The target is a YdhG-like domain-containing protein from Asanoa, possibly just one domain of it: MRPVDTAVEPFLAAVADERRRADARALSALMAEVSGEPPALWAAGIVGFGTYHYRYESGREGDAPLVGFAPRKTQLVVYLVGGYEERYPQTLARLGPHKTGKGCLYLKRLADVDEGALRELIDRTVRVHRG

The starting binder is a 119-residue nanobody (VHH): QVQLVESGGGLVQAGGSLRLSCTASGRTSDISASAWFRQAPGKEREFLATVDDILGDEYYMDSVKGRFTISRDKGKNTVYLQMDSLKPEDTAVYYCTAAHVMYPFIFYWGQGTQVTVSS

Here is the predicted structure of the unmutated complex.
């Protein structure tokens, strides 16, 4: 799967709440900085950064983003696929207010979390997929 | 693997309503987010709306906000797009998409369903 040919900026601009919009833009900048990759829109309304190629034993293959996020009505969803929730409990303990889900992390405000811890989670996830 | 099948497209007069359905089959328990895109002839694919499967939190583009509603019925593994106050400009092929957040991070697309809005 590859990113959709839809520009990301109009997607981010549609976030109605000014604080969430600013947080979404800041998170996009942070992920771009840590990954070294520009943002792109993927299916399911997810802003993704970079790509890695995967191949199943069956011979099926595809592409996936290294990390990503999605703005939602009330929160930001941060996609950290690769087992972050089991691998980095001490980093999560430093992060501040959040909720966890399968492969994703929910944040209400970037100002309320430890940027260093968030940066670490993003960096480690990028490294998992890059090898 | 997950398969997505859209239904509910068709011909409708301007001002009318249509409800699209997207039914997922296969390993659906790990779908994290679902979304609708559309593509009109000669135009790029356009993101419309998304819903998070855990929180049920939605997100809409301004072009459809107030007219379109995305929703999910977990019991039927179905995502809906309720389209009201339809305009000829809404004529497009509508695509259902989903994200499967297991390793690897997998994205799925349906085959699309045609919506035609006549004046």
């Amino acid at each position: 799967m590859r990113p959709v040919d839809t520009a990301v900026e109009p997607f981010l601009a549609a976030v109605a709440d000014e604080r969430r919009r600013a947080d979404a833009r800041a998170l996009s900048a942070l992920m771009a900085e840590v990954s070294g990759e520009p943002p792109a829109l993927w299916a399911a309304g997810i802003v993704g950064f970079g790509t890695y190629h995967y191949r199943y034993e069956s011979g099926r293959e595809g592409d996936a983003p290294l990390v990503g996020f999605a703005p939602r009505k009330t929160q930001l969803v941060v996609y950290l696929v690769g087992g972050y929730e089991e691998r980095y409990p001490q980093t999560l303990a430093r992060l501040g207010p959040h909720k966890t889900g399968k492969g994703c992390l929910y944040l209400k405000r970037l100002a309320d979390v430890d940027e260093g811890a968030l940066r670490e989670l993003i960096d480690r996830t990028v490294r998992v997929h890059r090898g | 693997q997950v398969q997505l099948v859209e239904s509910g497209g068709g011909l409708v007069q301007a001002g009318g309503s249509l409800r699209l359905s997207c039914t997922a089959s296969g390993r659906t328990s790990d779908i994290s987010a679902s979304a609708w895109f559309r593509q009109a002839p000669g135009k790029e694919r356009e993101f419309l709306a998304t819903v998070d499967d855990i929180l049920g939190d939605e997100y809409y583009m301004d072009s459809v906000k107030g007219r379109f509603t995305i929703s999910r019925d977990k019991g039927k593994n179905t995502v809906y797009l309720q389209m009201d106050s339809l305009k000829p400009e809404d004529t497009a092929v509508y695509y259902c998409t989903a994200a499967h957040v297991m390793y690897p991070f997998i994205f799925y697309w349906g085959q699309g369903t045609q919506v035609t809005v006549s004046s």

Numbering runs sequentially along each chain, with no antibody scheme. The nanobody's CDR3 lies across target I46, P65, Y79 and V81 and reaches the tyrosines Y52, Y54 and Y56. CDR2 meets the target's R72–T74 loop and the patch around F11, while framework residues cover V4 and the L41–G45 stretch.

Every structure here is a prediction, and every effect on binding is computed from the modelled interface rather than measured. Each candidate is compared with the parent, the best design up to that point.

## Candidate 1: M102S

M102 in CDR3 only grazes target V81. Serine here gives a better predicted binder, which becomes the parent. S102 rests against target K102, and binder D62 picks up target A14. Possibly a small polar residue suits a spot where methionine's greasy chain has little to cover.

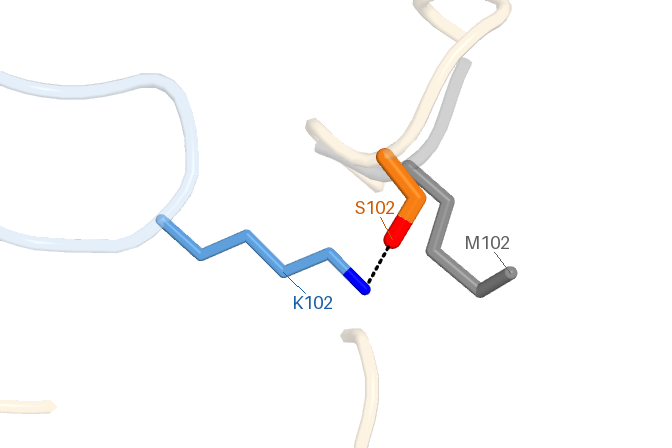
M102S beside target K102, with the old side chain in gray, the new one in orange and target residues in blue. The close-ups each come from a single predicted structure, whose polar contacts are dashed; the description keeps to bonds found in a majority of the models.

## Candidate 2: I106E

I106 in CDR3 lies against target Y54 and Y56. The edit is expected to help and is carried forward. Glutamate keeps both ring contacts and adds a hydrogen bond to Y56 and a salt bridge with target R60, although binder D62 loses A14. The gain probably comes from a carboxylate reaching polar partners that isoleucine cannot use.

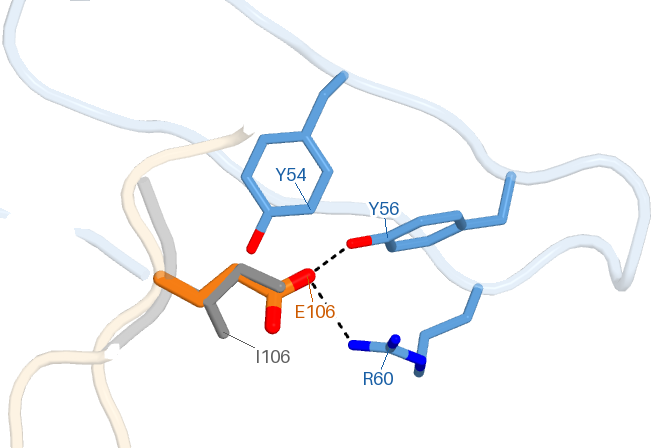
I106E with target Y54, Y56 and R60.

## Candidate 3: Y103T

The CDR3 ring of Y103 touches target Y52, V81 and H129. Predicted binding is about the same with threonine, so the parent stays. T103 merely brushes target Y56, V81 and G82, which suggests the ring's contacts contribute little.

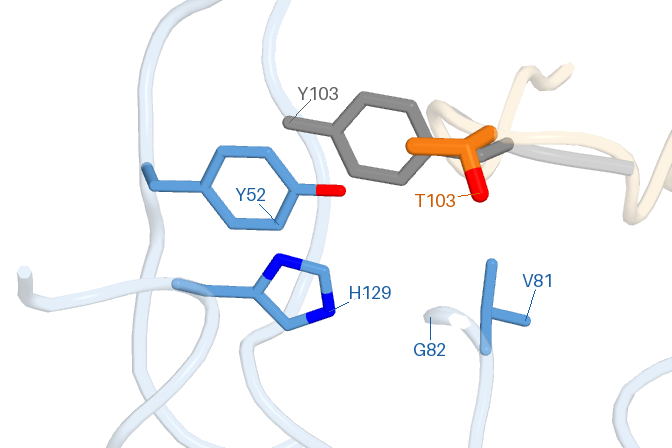
Y103T with target Y52, V81, G82 and H129.

## Candidate 4: Y59W

Y59 in CDR2 hydrogen-bonds to the backbone of target F11 and V15, and sits against those two plus A14, P71 and R72. The tryptophan version is a poorer predicted binder and is dropped. W59 keeps most of the packing but loses R72 and both hydrogen bonds, and binder D57 loses its bond to the target Q75 backbone. The larger, rigid ring may fit awkwardly and disturb its neighbours.

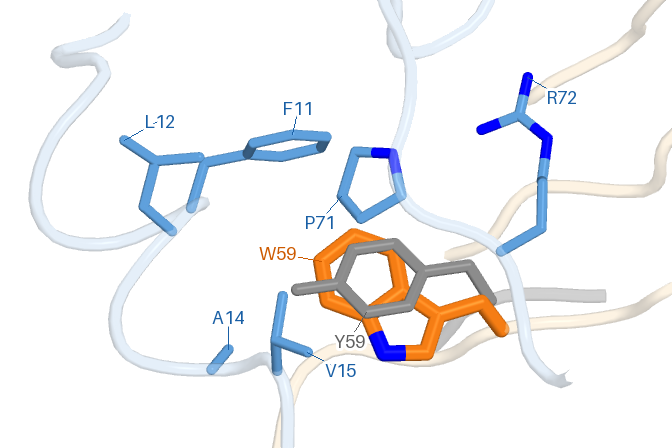
Y59W with target F11, A14, V15, P71 and R72.

## Candidate 5: F107L

F107 in CDR3 is surrounded by target M1, W42, A43, I46 and P65. Leucine makes no real difference to the prediction and is not kept. It touches only W42 and P65, while binder Y103 gains target G82. A smaller hydrophobic side chain apparently suffices.

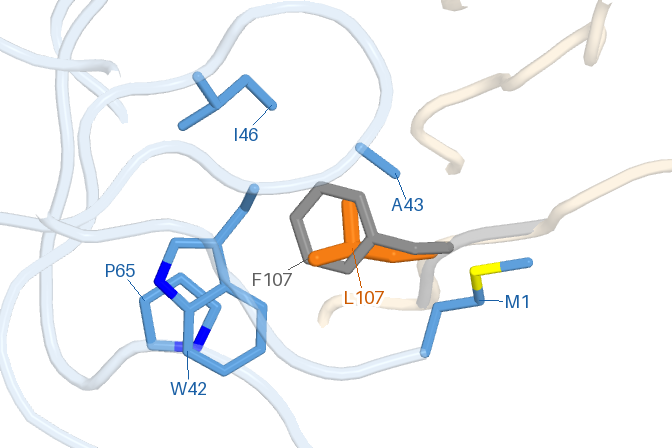
F107L with target M1, W42, A43, I46 and P65.

## Candidate 6: F105M

F105 in CDR3 sits among target I46, P65, Y79 and V81, with its backbone hydrogen-bonded to Y52. The candidate comes out level with the parent, which is retained. Methionine lacks the backbone bond but reaches all four packing partners, so this patch seems to need nonpolar bulk more than an aromatic ring.

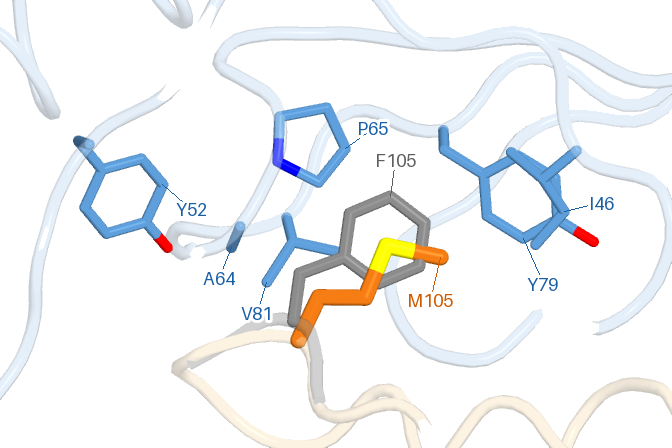
F105M with target I46, Y52, P65, Y79 and V81.

## Candidate 7: E106Y

Binder E106 lies on target Y54 and Y56, hydrogen-bonds to Y56 and pairs with R60. Tyrosine is expected to hurt badly and is discarded. The complex can no longer be modelled with confidence, so there are no new contacts to read. Losing the salt bridge is unlikely to be the whole reason, since isoleucine lacks it too; the ring may also crowd the target's tyrosines.

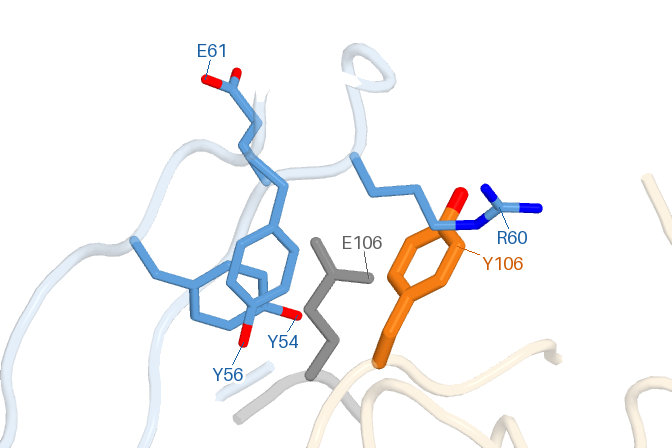
E106Y with target Y54, Y56, R60 and E61.

## Candidate 8: Y59R

Binder Y59 spans target F11, A14, V15, P71 and R72, with its two bonds to the target backbone. Arginine leaves predicted binding essentially unchanged, and the parent stands. R59 keeps the bond to F11 and packs against F11, V15 and P71. Its flexible chain can perhaps adapt where tryptophan cannot.

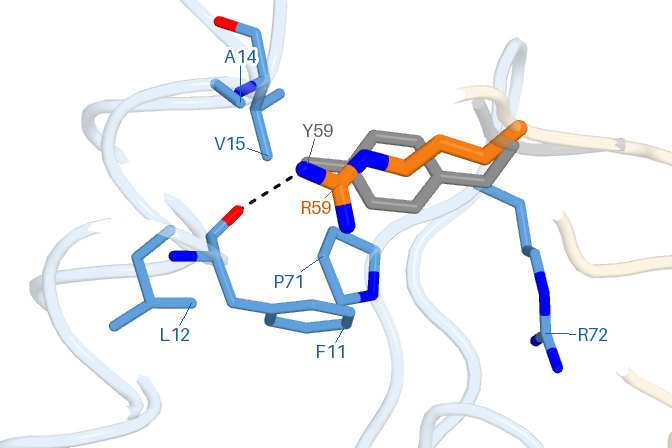
Y59R with target F11, A14, V15, P71 and R72.

## Candidate 9: D57P+T97L

D57 in CDR2 lies along target R72–T74, hydrogen-bonding to T74 and the K73–Q75 backbone. T97, at the base of CDR3, touches target A43 and bonds to the A44 backbone. The pair makes a far poorer predicted binder and is dropped. No reliable binding arrangement emerges. Proline cannot reproduce aspartate's hydrogen bonds, and leucine brings bulk in place of a hydroxyl, so either edit or both could be responsible.

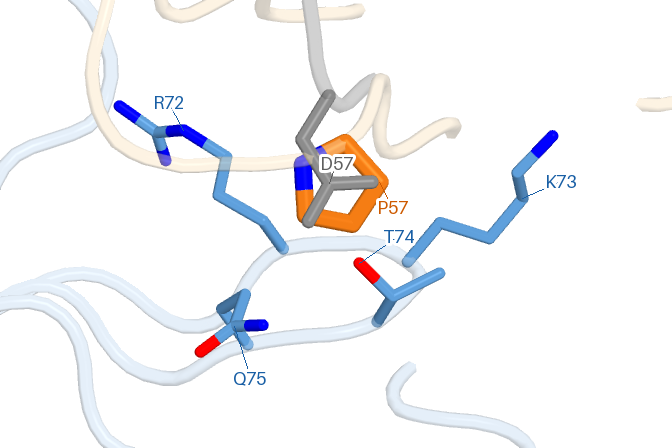
D57P with target R72, K73, T74 and Q75, the variant laid onto the parent's pose.

## Candidate 10: Y59Q+V101D

Binder Y59 bridges the target's F11 patch and P71–R72, while V101 in CDR3 touches target Y79 and V81. Together the edits are predicted to be neutral, and neither is kept.

Q59 leaves the F11 patch, bonding to the P71 backbone and touching R72. D101 keeps Y79 and forms a backbone-to-backbone bond with target G103. Binder D52 gains a salt bridge with R72, while framework contacts to target V4 and T6 disappear. Gains may offset losses, but tyrosine's two hydrogen bonds look dispensable here, which points to shape as tryptophan's problem.

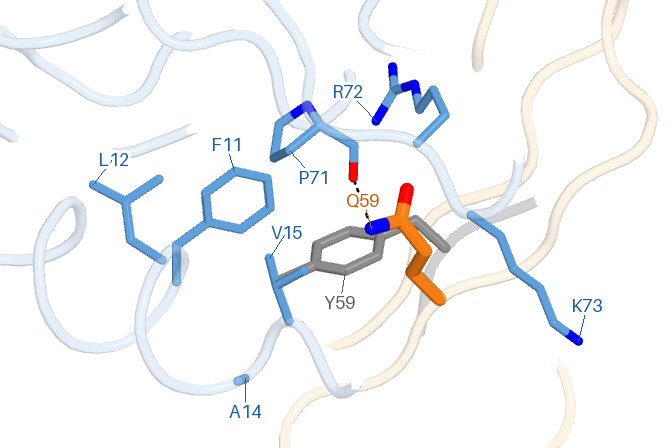
Y59Q with target F11, V15, P71, R72 and K73.

## Candidate 11: P104R+F105M

P104 in CDR3 rests on target Y52, Y54 and Y56, and its neighbour F105 fills the I46, P65, Y79 and V81 patch. This combination is a better predicted binder and takes over as the parent.

R104 touches only Y54, and M105 keeps the four packing partners without the backbone bond to Y52. Binder V101 and Y103 also shed contacts, so the contacts do not explain the gain. F105M alone was neutral, which implicates P104R, either by itself or together with methionine. Removing proline might let the loop settle more comfortably.

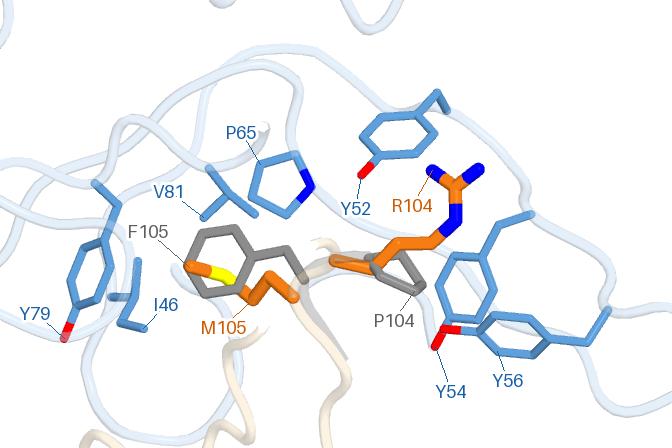
P104R+F105M with target I46, Y52, Y54, Y56, P65, Y79 and V81.

## Candidate 12: S32K+F107L

S32 in CDR1 is only just in reach of target Y79 and K102, and binder F107 covers target M1, W42, A43, I46 and P65. The prediction hardly moves, so the parent remains. K32 meets target C104, and L107 holds W42 and A43. Binder D52 trades its hydrogen bond to target Y106 for a salt bridge with R72. These look like roughly even exchanges, with leucine again tolerated.

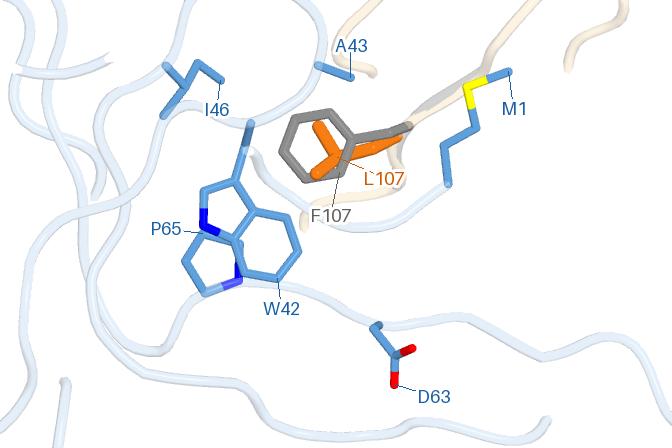
F107L with target M1, W42, A43, I46 and P65.

## Candidate 13: V101I+E106D

Binder V101 now touches only target V81, and E106 engages target Y54, Y56 and R60. The edits are expected neither to help nor to hurt, and are left behind. I101 adds target Y79 and K102. D106 keeps the salt bridge and hydrogen-bonds to both tyrosines, suggesting that the acidic group matters more than chain length.

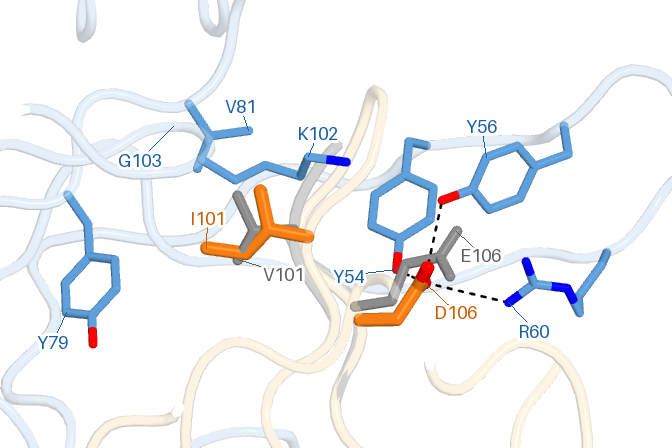
V101I+E106D with target Y54, Y56, R60, Y79, V81 and K102.

## Candidate 14: R104W

Binder R104 has one partner, target Y54. With tryptophan the candidate is a comparable predicted binder, and arginine stays. W104 spreads over target Y52, Y54, Y56 and H129, while binder F107 loses target M1. Two such different residues faring alike suggests that positive charge is unnecessary, and fits the idea that leaving proline is what counts.

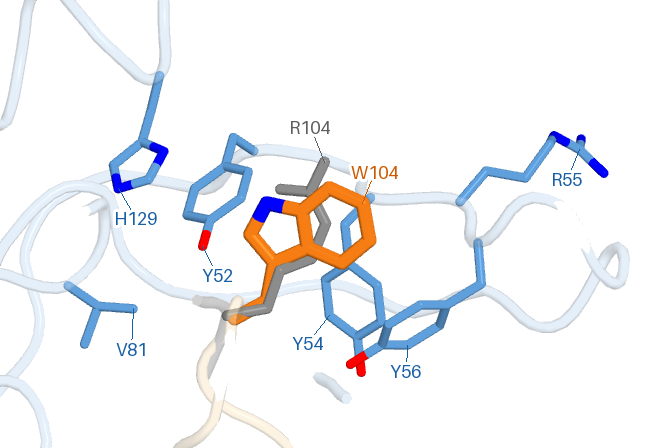
R104W with target Y52, Y54, Y56 and H129.

## Candidate 15: V101I

Here binder V101, which touches target V81, is edited alone. Predicted binding holds steady, and the parent is unchanged. Isoleucine again adds target Y79 and K102, so extra packing here seems to earn little. This also makes it unlikely that V101I masks a cost of E106D in candidate 13.

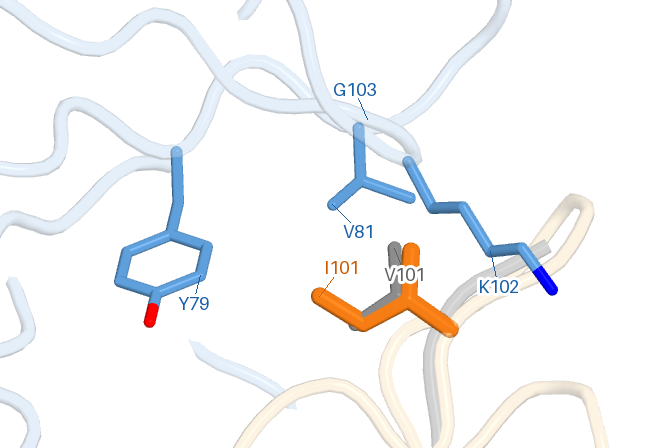
V101I with target Y79, V81, K102 and G103.

## Candidate 16: D57E

Binder D57 runs along target R72–T74, bonding to T74 and the T74 and Q75 backbone. Glutamate is an even swap in predicted binding and is not adopted. E57 keeps the packing and the T74 bonds, and reaches the K73 backbone in place of Q75. The loop appears to accept a carboxylate at either length.

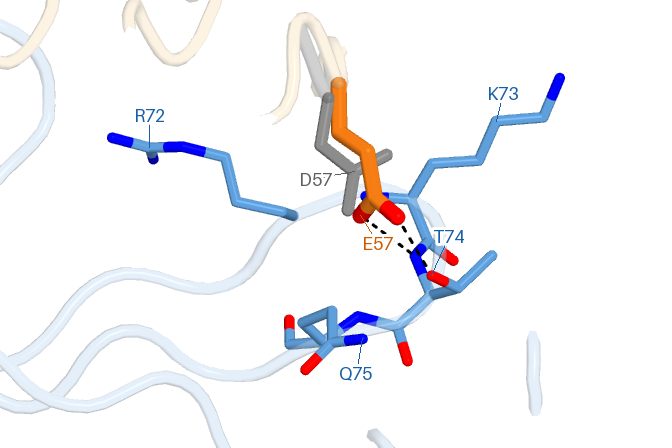
D57E with target R72, K73, T74 and Q75.

## Candidate 17: D30G

D30 in CDR1 forms a salt bridge with target K102 in the starting design but only skims it in the parent. Glycine has no appreciable predicted effect, and the parent is kept. G30 is just as loosely in touch with K102, so the side chain was probably doing little by this stage.

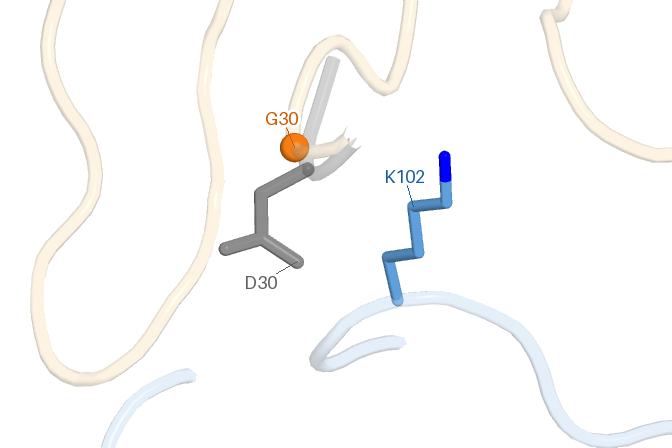
D30G beside target K102.

## The resulting design

The best design overall is candidate 11, carrying M102S+P104R+F105M+I106E: QVQLVESGGGLVQAGGSLRLSCTASGRTSDISASAWFRQAPGKEREFLATVDDILGDEYYMDSVKGRFTISRDKGKNTVYLQMDSLKPEDTAVYYCTAAHVSYRMEFYWGQGTQVTVSS

It is a far better predicted binder than the starting nanobody, and its interface is modelled with confidence. All four edits lie in CDR3.

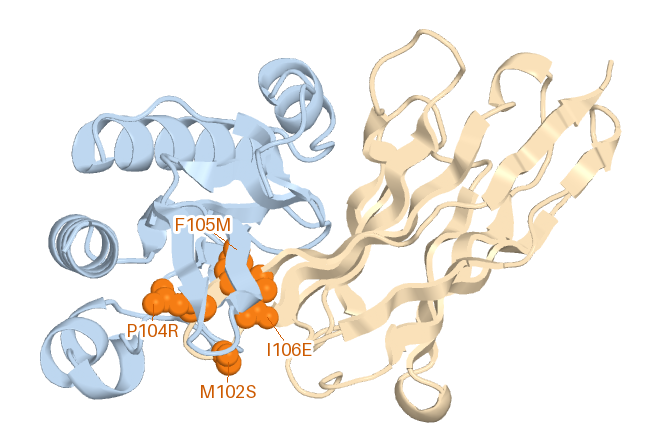
The whole final complex, with the target in pale blue, the binder in pale orange and side chains that differ from the start as orange spheres.

## What this target wants

The predictions most clearly favor an acid at binder position 106, glutamate or aspartate, lying on target Y54 and Y56 and pairing with R60. They favor hydrophobic side chains at 105 (methionine or phenylalanine) and 107 (phenylalanine or leucine) to cover the surface around target I46 and P65. Serine is preferred to methionine at 102. Arginine or tryptophan serves at 104, with the move away from proline tested only alongside M105.

In CDR2, the models support an acid at 57 to hydrogen-bond with the target's K73–Q75 loop, and tyrosine or a flexible residue such as arginine at 59. Framework residues F37, F47, M61 and W109 supply further nonpolar contact, though they were never varied.

The predictions argue against tyrosine at 106, tryptophan at 59 and the D57P+T97L pair. Adding packing at binder 101 or 104 brings no expected benefit, so matching the target's charge and shape looks more useful than simply touching more of it.